Student: The target is a cupin type-2 domain-containing protein from Micromonosporaceae, with this sequence: MRIMTYPVEQGRDITDFGSSGVKFCPLTRIGRGGVAVMHVAAGGEIGRHPATVDQLFVVVAGRGSVCGHDGVWEPIATGKAAFWAAGEEHTTRADEPLVAVVIEVSQETVANHPAS

The starting design is an 83-residue minibinder: SIPSKKTMKELFKLFAYFVEERREEVEKLSKKEVMKKAFKFLKENGYKDEDIDFFLKSVIAVSEGHGDGNWDPALEDLWLRLQ

Predicted structure:
């Protein structure tokens, strides 16, 4: 067993795509993707960029808004997750300090759930 | 629209060549400056602006997981994602 931490103070600052208030804490790689934690300060933004593989953005604290390829903003908060398909450009904005578990997975794995 | 996997792999090979040919320069430049020079190189090789833009955004997105100044881990990761 190994205990891993993802405190905001140890996160890598993300400034690409006009991002602000974003700290990135990698946890592990899984095949062609992996798991990380993103911290987004209140009023912060993860700027618009493409998903390189299928992605789940699982909000575990706070609230904000997200959008995908159609540019339509949807509210998101604790207990909700956004799914973005590989190639889909997407953006996140935080209203409160937001913490999300980011899961990047291969298309074949995500495409079979929950419809499998 | 999203470039085909074939186009993305072609752009990847050209970008990897660009980095290796200019290794010393690339290690001294900012990420933004590298992307600007890479865009020009890929355009000179006959690719559309839209395809180059999408590709280079994908490079940037993956690179944020690997730290600055050493492109090799980021390129290895992106190549695996393109398979």
């Amino acid at each position: 067993m190994r205990i891993m931490t993802y405190p905001v103070e140890q996160g890598r600052d993300i400034t690409d795509f006009g991002s602000s208030g974003v700290k990135f804490c990698p946890l592990t790689r899984i095949g062609r993707g992996g798991v990380a934690v993103m911290h987004v300060a209140a009023g912060g933004e993860i700027g618009r960029h493409p998903a390189t593989v299928d992605q789940l953005f699982v909000v575990v604290a706070g609230r904000g808004s997200v959008c995908g390829h159609d540019g339509v903003w949807e509210p998101i908060a604790t207990g909700k997750a956004a799914f973005w398909a590989a190639g889909e450009e997407h953006t996140t904005r935080a209203d409160e300090p937001l913490v999300a578990v980011v899961i990047e997975v291969s298309q074949e794995t995500v495409a079979n759930h929950p419809a499998s | 629209s999203i470039p085909s996997k074939k186009t993305m792999k072609e752009l990847f090979k050209l970008f990897a060549y660009f980095v290796e040919e200019r290794r010393e320069e690339v290690e001294k430049l900012s990420k933004k400056e590298v992307m600007k020079k890479a865009f020009k190189f890929l355009k000179e090789n006959g690719y559309k602006d839209e395809d180059i833009d999408f590709f280079l955004k994908s490079v940037i997105a993956v690179s944020e997981g690997h730290g600055d100044g050493n492109w090799d881990p980021a390129l290895e990761d992106l190549w695996l994602r393109l398979q």

Where do they meet?

Tutor: Every structure and binding effect here is computed, not measured. The binder's third helix lies along target Ile14, Asp16, Phe17, Pro50, Thr52 and Gly87, mostly loop residues. Its fourth helix reaches target Arg29, Thr52, Val53 and Glu104. We compare each variant with the parent, the best design so far.

Student: In the binder's third helix, Gly65 grazes target Arg12 and Phe24, and His66 grazes Arg12 and Arg29. With tryptophan in place of Gly65 and tyrosine in place of His66, is predicted binding stronger or weaker?

Tutor: Much stronger, and this becomes the parent. Trp65 packs against target Phe24, Pro26, Arg29, Gly34, Val35, Ala36 and Glu104, also hydrogen-bonding to Glu104. Tyr66 hydrogen-bonds to Arg29. The large ring probably fills space that glycine leaves empty on the target's strands, though the mutations share the credit.

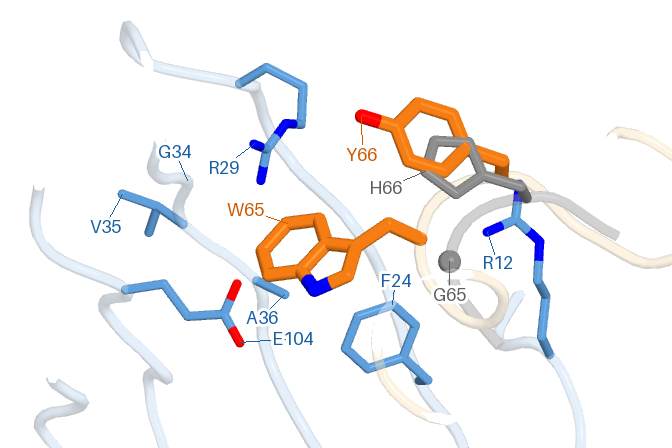
Tryptophan and tyrosine in place of binder Gly65 and His66, with old side chains gray, new ones orange, and target residues including Phe24, Arg29 and Glu104 blue. Each close-up shows one of several predicted models, with close polar atoms joined by dashes; only those that persist from model to model count as bonds in the text.

Student: Binder Phe54 rests on target Pro50 and Gly87, while binder Asp77 forms a salt bridge with Arg29. True or false: leucine in place of Phe54 plus glutamate in place of Asp77 is predicted to bind less tightly.

Tutor: True, far less tightly. Glu77 keeps the bridge and adds target Arg32, but Leu54 and binder Ile2 both lose Gly87. Removing the flat ring may be the cost, though neither mutation is isolated.

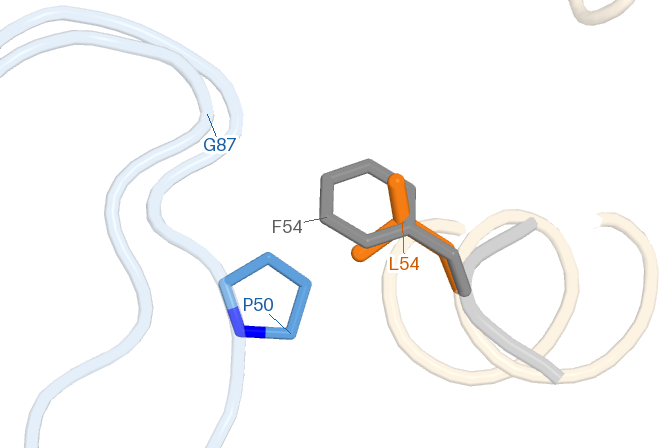
Leucine in place of binder Phe54, beside target Pro50 and Gly87.

Student: Binder Lys57 packs against target Phe17 and Pro50 and pairs with Glu89; binder Ala61 only brushes the His49 region. Which way does predicted affinity move with arginine in place of Lys57 and leucine in place of Ala61?

Tutor: Downward. Arg57 keeps lysine's partners and Leu61 reaches target His49, but binder Lys31 loses its salt bridge to Asp16, and binder Val62 leaves Thr52. The extra bulk may nudge the helix.

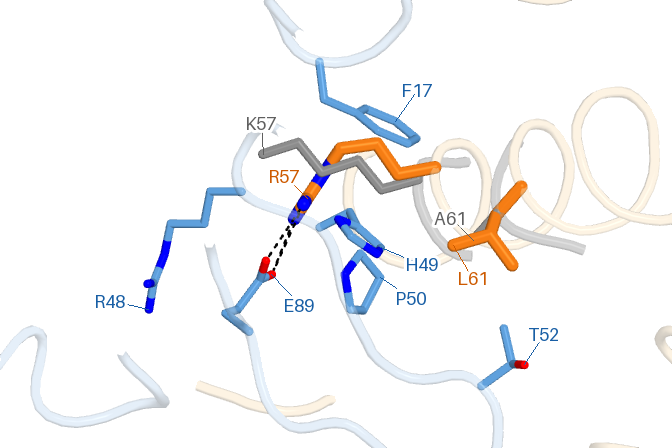
Arginine and leucine in place of binder Lys57 and Ala61, near target Phe17, His49, Pro50 and Glu89.

Student: Binder Ile60 sits against target Asp16 and Phe17, and Tyr66 hydrogen-bonds to Arg29. Would one anticipate poorer binding with histidine in place of Ile60 and proline in place of Tyr66?

Tutor: Yes, far weaker binding is predicted, with no reliable placement on the target. Proline may distort the helix beside Trp65, or histidine may suit Phe17 poorly; we cannot separate them.

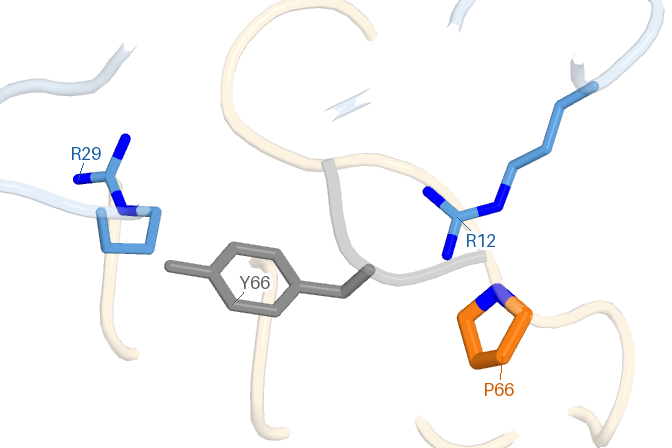
Proline in place of binder Tyr66, overlaid on the parent's pose near target Arg12 and Arg29.

Student: Binder Trp65 covers the target's strands around Phe24, Val35 and Glu104. Does glutamine in place of Trp65 compromise predicted binding?

Tutor: Yes, severely, and no convincing complex emerges. This lone mutation shows that position 65 matters in itself. Glutamine can donate a hydrogen bond but lacks the broad ring, so the packing is probably what counts.

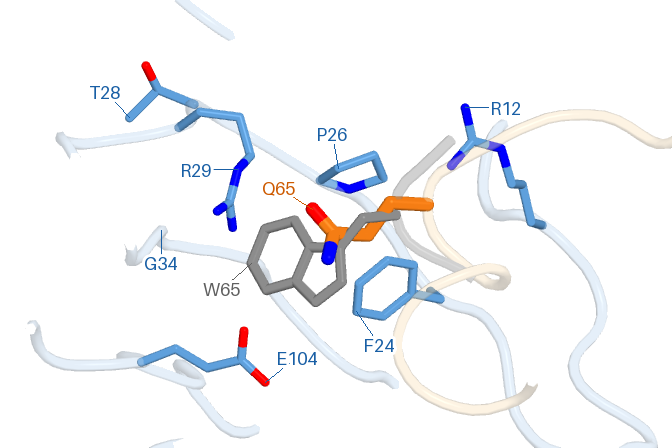
Glutamine in place of binder Trp65, overlaid on the parent's pose near target Phe24, Pro26, Arg29 and Glu104.

Student: Binder Ser58 hardly reaches target Pro50 and Thr52. Suppose we put tyrosine in place of Ser58. Is that a predicted upgrade?

Tutor: Yes, an upgrade, and the new parent. Tyr58 packs against target Pro50, Thr52 and Gly87 and hydrogen-bonds to the backbone of Ala51 and Gly87. Its ring apparently spans the gap and delivers a hydroxyl to these loops.

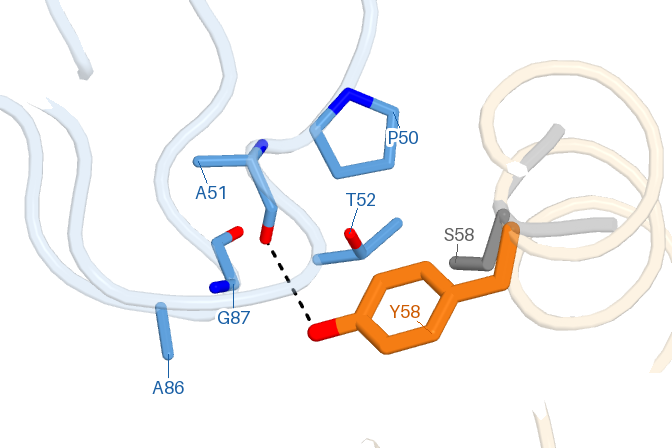
Tyrosine in place of binder Ser58, among target Pro50, Ala51, Thr52 and Gly87.

Student: Given that packing and those backbone bonds, would you call leucine in place of binder Tyr58 stronger or weaker in the prediction?

Tutor: Weaker. Leu58 still touches target Pro50 and Thr52, but loses Gly87 and the hydrogen bonds. Nonpolar contact alone seems an incomplete substitute.

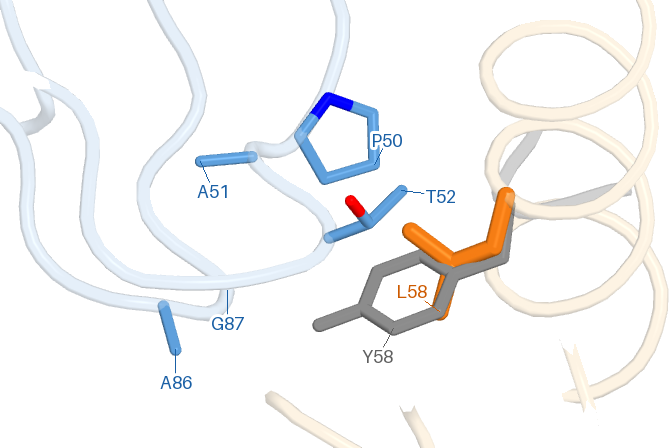
Leucine in place of binder Tyr58, near target Pro50, Ala51, Thr52 and Gly87.

Student: Binder Phe54 lies against target Pro50 and Gly87. True or false: tyrosine in place of Phe54 is predicted to bind less tightly.

Tutor: True, by a wide margin. Tyr54 adds contact with target Glu89 and hydrogen-bonds to the Gly87 backbone, but Tyr58 trades its Ala51 and Gly87 bonds for one to Thr52. The tyrosines may compete for the same loop, so a new hydrogen bond need not be a net gain.

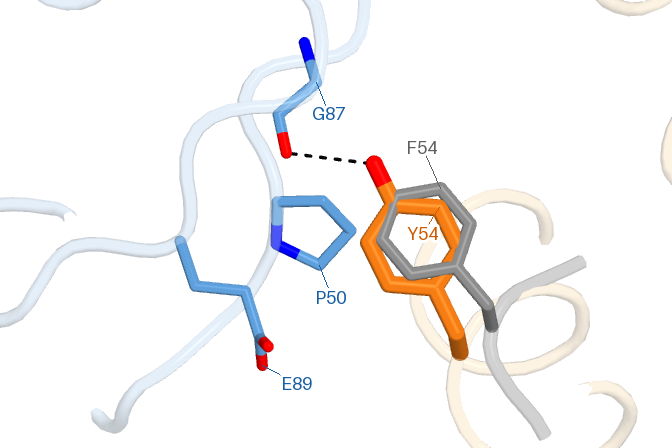
Tyrosine in place of binder Phe54, beside target Pro50, Gly87 and Glu89.

Student: Binder Val62 packs against target Thr52, and Gly67, in the following loop, skims Arg12. Where does predicted affinity go with glutamine in place of Val62 and glutamate in place of Gly67?

Tutor: Downward. Gln62 hydrogen-bonds to Thr52, while Glu67 still only skims Arg12. Lost nonpolar packing or lost loop flexibility could be responsible; the contacts don't settle it.

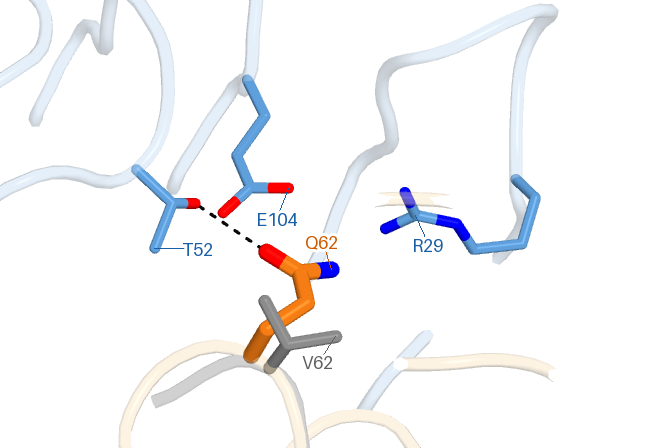
Glutamine in place of binder Val62, near target Arg29, Thr52 and Glu104.

Student: In the binder's fourth helix, Arg81 hydrogen-bonds to target Thr52, packs against Val53 and forms a salt bridge with Glu104. Would one anticipate poorer binding with alanine in place of Arg81?

Tutor: Yes, far poorer binding is predicted, and the binder's position becomes uncertain. Alanine has neither the reach nor the charge, which suggests that arginine anchors this helix.

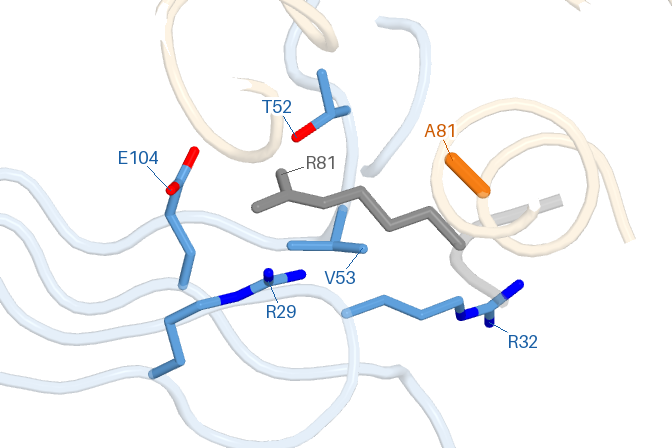
Alanine in place of binder Arg81, near target Thr52, Val53 and Glu104.

Student: Binder Glu64 makes a backbone hydrogen bond to target Arg12 and touches Ile14 and the like-charged Asp16. Asp77 only grazes Arg29 in this parent. Does aspartate in place of Glu64, with leucine in place of Asp77, compromise predicted binding?

Tutor: No, it roughly matches the parent, which we keep. Asp64 retains Arg12 and Ile14, and its charge remains near Asp16. Leu77 packs against target Arg29 and Arg32. Either both changes matter little or they offset each other.

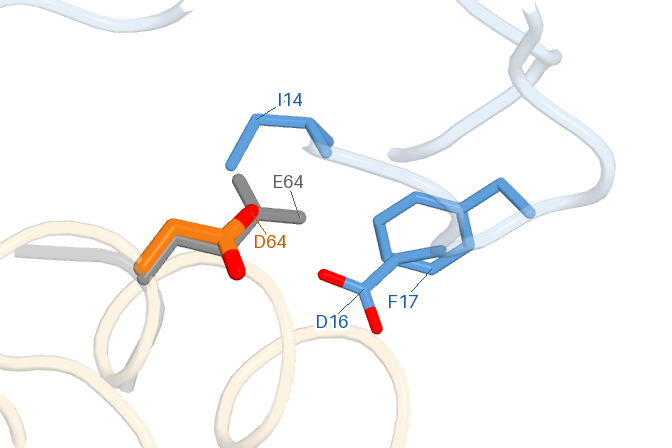
Aspartate in place of binder Glu64, near target Ile14, Asp16 and Phe17.

Student: Binder Ile60 contacts target Asp16 and Phe17. Would valine in place of Ile60 be a predicted upgrade?

Tutor: No, more of a wash, so isoleucine stays. Valine, also branched and nonpolar, reaches the same partners, which seems sufficient in this parent.

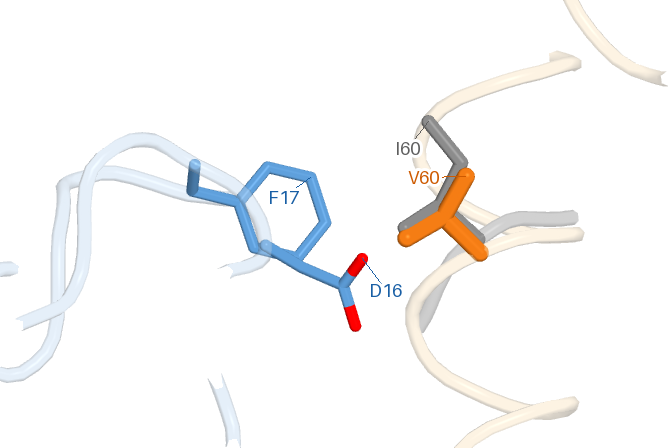
Valine in place of binder Ile60, beside target Asp16 and Phe17.

Student: Binder Glu64 still sits by target Arg12, Ile14 and Asp16, and Leu80 barely meets Arg32. With tryptophan in place of Glu64 and glutamate in place of Leu80, is predicted binding stronger or weaker?

Tutor: Stronger, and both carry forward. Trp64 keeps the backbone bond to target Arg12, packs against Ile14, Phe17, Phe24, Met38 and His49, and hydrogen-bonds to Asp16. It plausibly fills a largely nonpolar hollow while removing charge repulsion. Glu80 makes little contact, although its share is not isolated.

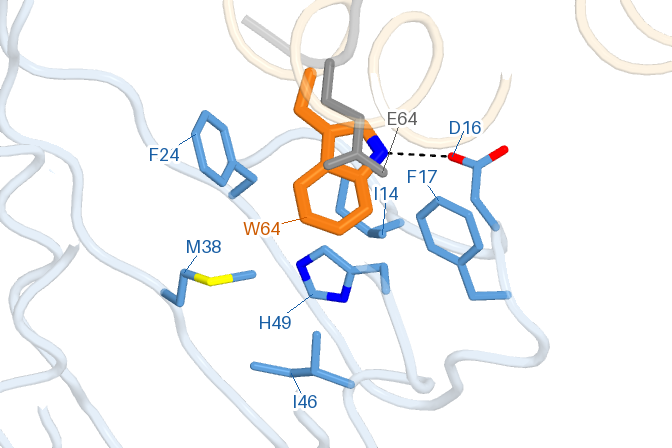
Tryptophan in place of binder Glu64, among target Ile14, Asp16, Phe17, Phe24, Met38 and His49.

Student: Lys31, in the binder's second helix, pairs with target Asp16, and Tyr58 bonds to the Ala51 and Gly87 backbone. True or false: alanine in place of Lys31 plus phenylalanine in place of Tyr58 is predicted to bind less tightly.

Tutor: True. Ala31 has no lasting contact, and Phe58 keeps target Pro50 and Thr52 without the hydrogen bonds. That fits a role for the hydroxyl, as leucine suggests, but the missing salt bridge could also explain it.

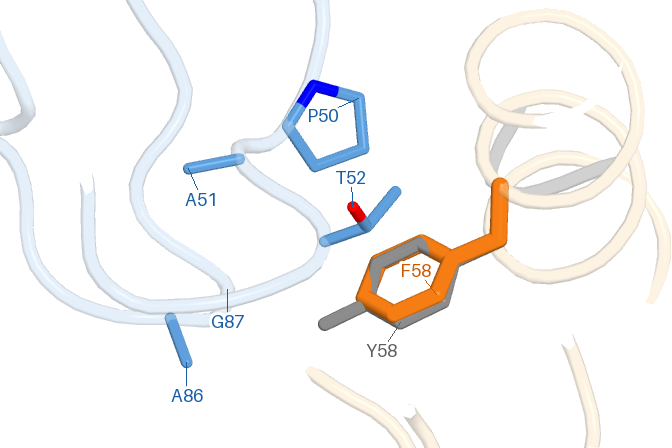
Phenylalanine in place of binder Tyr58, near target Pro50, Ala51, Thr52 and Gly87.

Student: Binder Ile60 touches target Asp16 and Phe17 in this parent too. Which way does predicted affinity move with valine in place of Ile60 now?

Tutor: Sharply downward. The binder shifts, Val60 has no stable contact, Phe54 leaves target Gly87, and Lys57 leaves Phe17 and Pro50. Perhaps the fit with Trp64, which also touches Phe17, depends more on isoleucine's extra carbon. A mutation tolerated in one parent may not transfer to another.

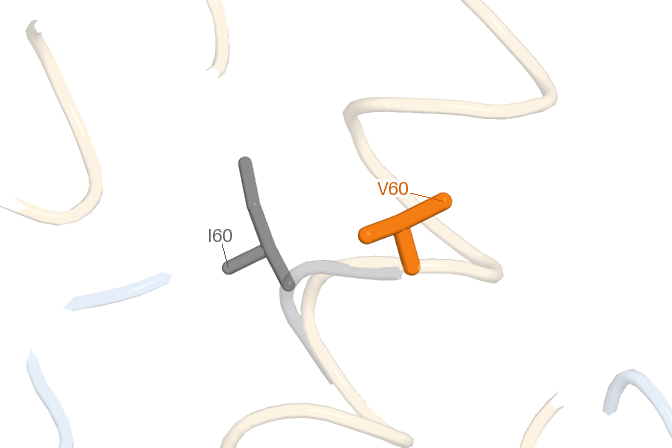
Valine in place of binder Ile60, with the parent overlaid on the variant's pose.

Student: Here binder Tyr66 just brushes target Arg12 and Arg29, while Asp77 forms a salt bridge with Arg29. Would one anticipate poorer binding with arginine in place of Tyr66 and asparagine in place of Asp77?

Tutor: Yes, much poorer binding is predicted. Arg66 makes a backbone hydrogen bond to Arg12, Asn77 merely packs against Arg29, and binder Glu80 takes up the salt bridge. Adding positive charge and removing negative charge near target arginines is probably unfavorable.

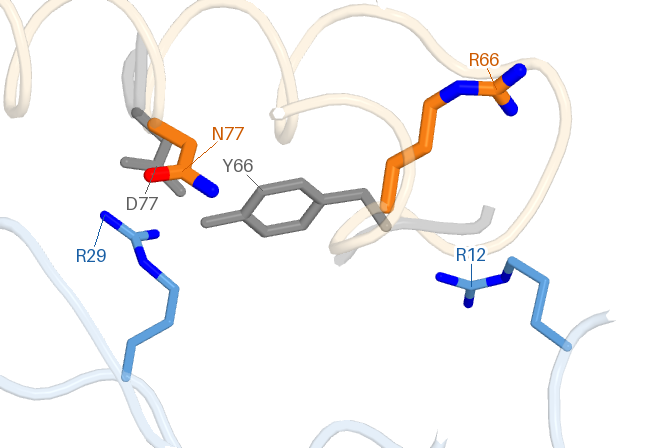
Arginine and asparagine in place of binder Tyr66 and Asp77, with target Arg12 and Arg29.

Student: Binder Ile60 rests on target Asp16 and Phe17, and Arg81 holds Thr52, Val53 and Glu104. Does glutamate in place of both Ile60 and Arg81 compromise predicted binding?

Tutor: Yes, heavily. Glu60 keeps its partners but brings negative charge beside Asp16. Glu81 gives up arginine's partners and touches target Arg32, and Tyr58 loses its backbone bonds. Both charges look mismatched, though their costs cannot be separated.

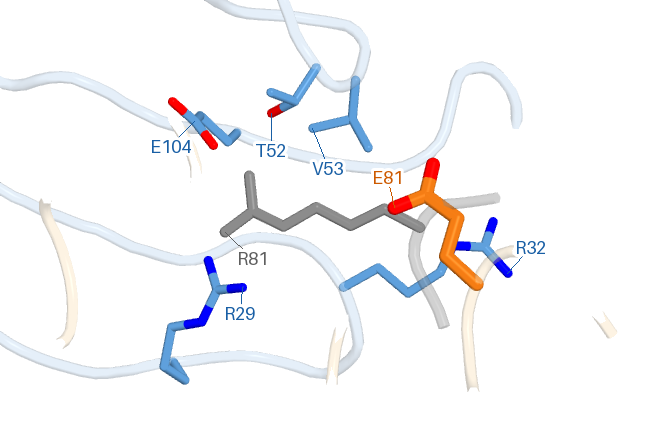
Glutamate in place of binder Arg81, near target Arg32, Thr52, Val53 and Glu104.

Student: Which design is best overall?

Tutor: The one carrying Tyr58, Trp64, Trp65, Tyr66 and Glu80, predicted to bind far better than the start, with a confidently modelled interface: SIPSKKTMKELFKLFAYFVEERREEVEKLSKKEVMKKAFKFLKENGYKDEDIDFFLKYVIAVSWWYGDGNWDPALEDLWERLQ

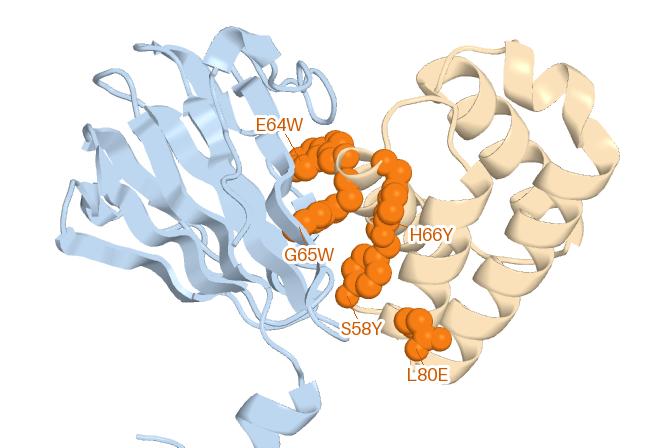
The final complex, with the target pale blue, the binder pale orange, and side chains that differ from the start as orange spheres.

Student: What does this target want from a binder?

Tutor: The predictions favor large aromatics along the binder's third helix: Trp65 on the strands around target Phe24 and Val35, Trp64 by Phe17 and Met38, Phe54 against Pro50 and Gly87, and Tyr58 bonding to the loop backbone. Binder Arg81 supplies reach and positive charge toward target Glu104, and Ile60 supplies nonpolar contact with Phe17. The best design also keeps salt bridges from binder Lys31, Lys57 and Asp77 to target Asp16, Glu89 and Arg29, respectively, though none is tested alone.

The predictions argue against shrinking binder Trp65, Tyr58 or Arg81, adding a hydroxyl at 54 beside Tyr58, or shortening Ile60 in the final design. Less certainly, since these come from paired mutations, they disfavor extra bulk at 57 and 61, proline or arginine at 66, and negative charge at 60 or 81.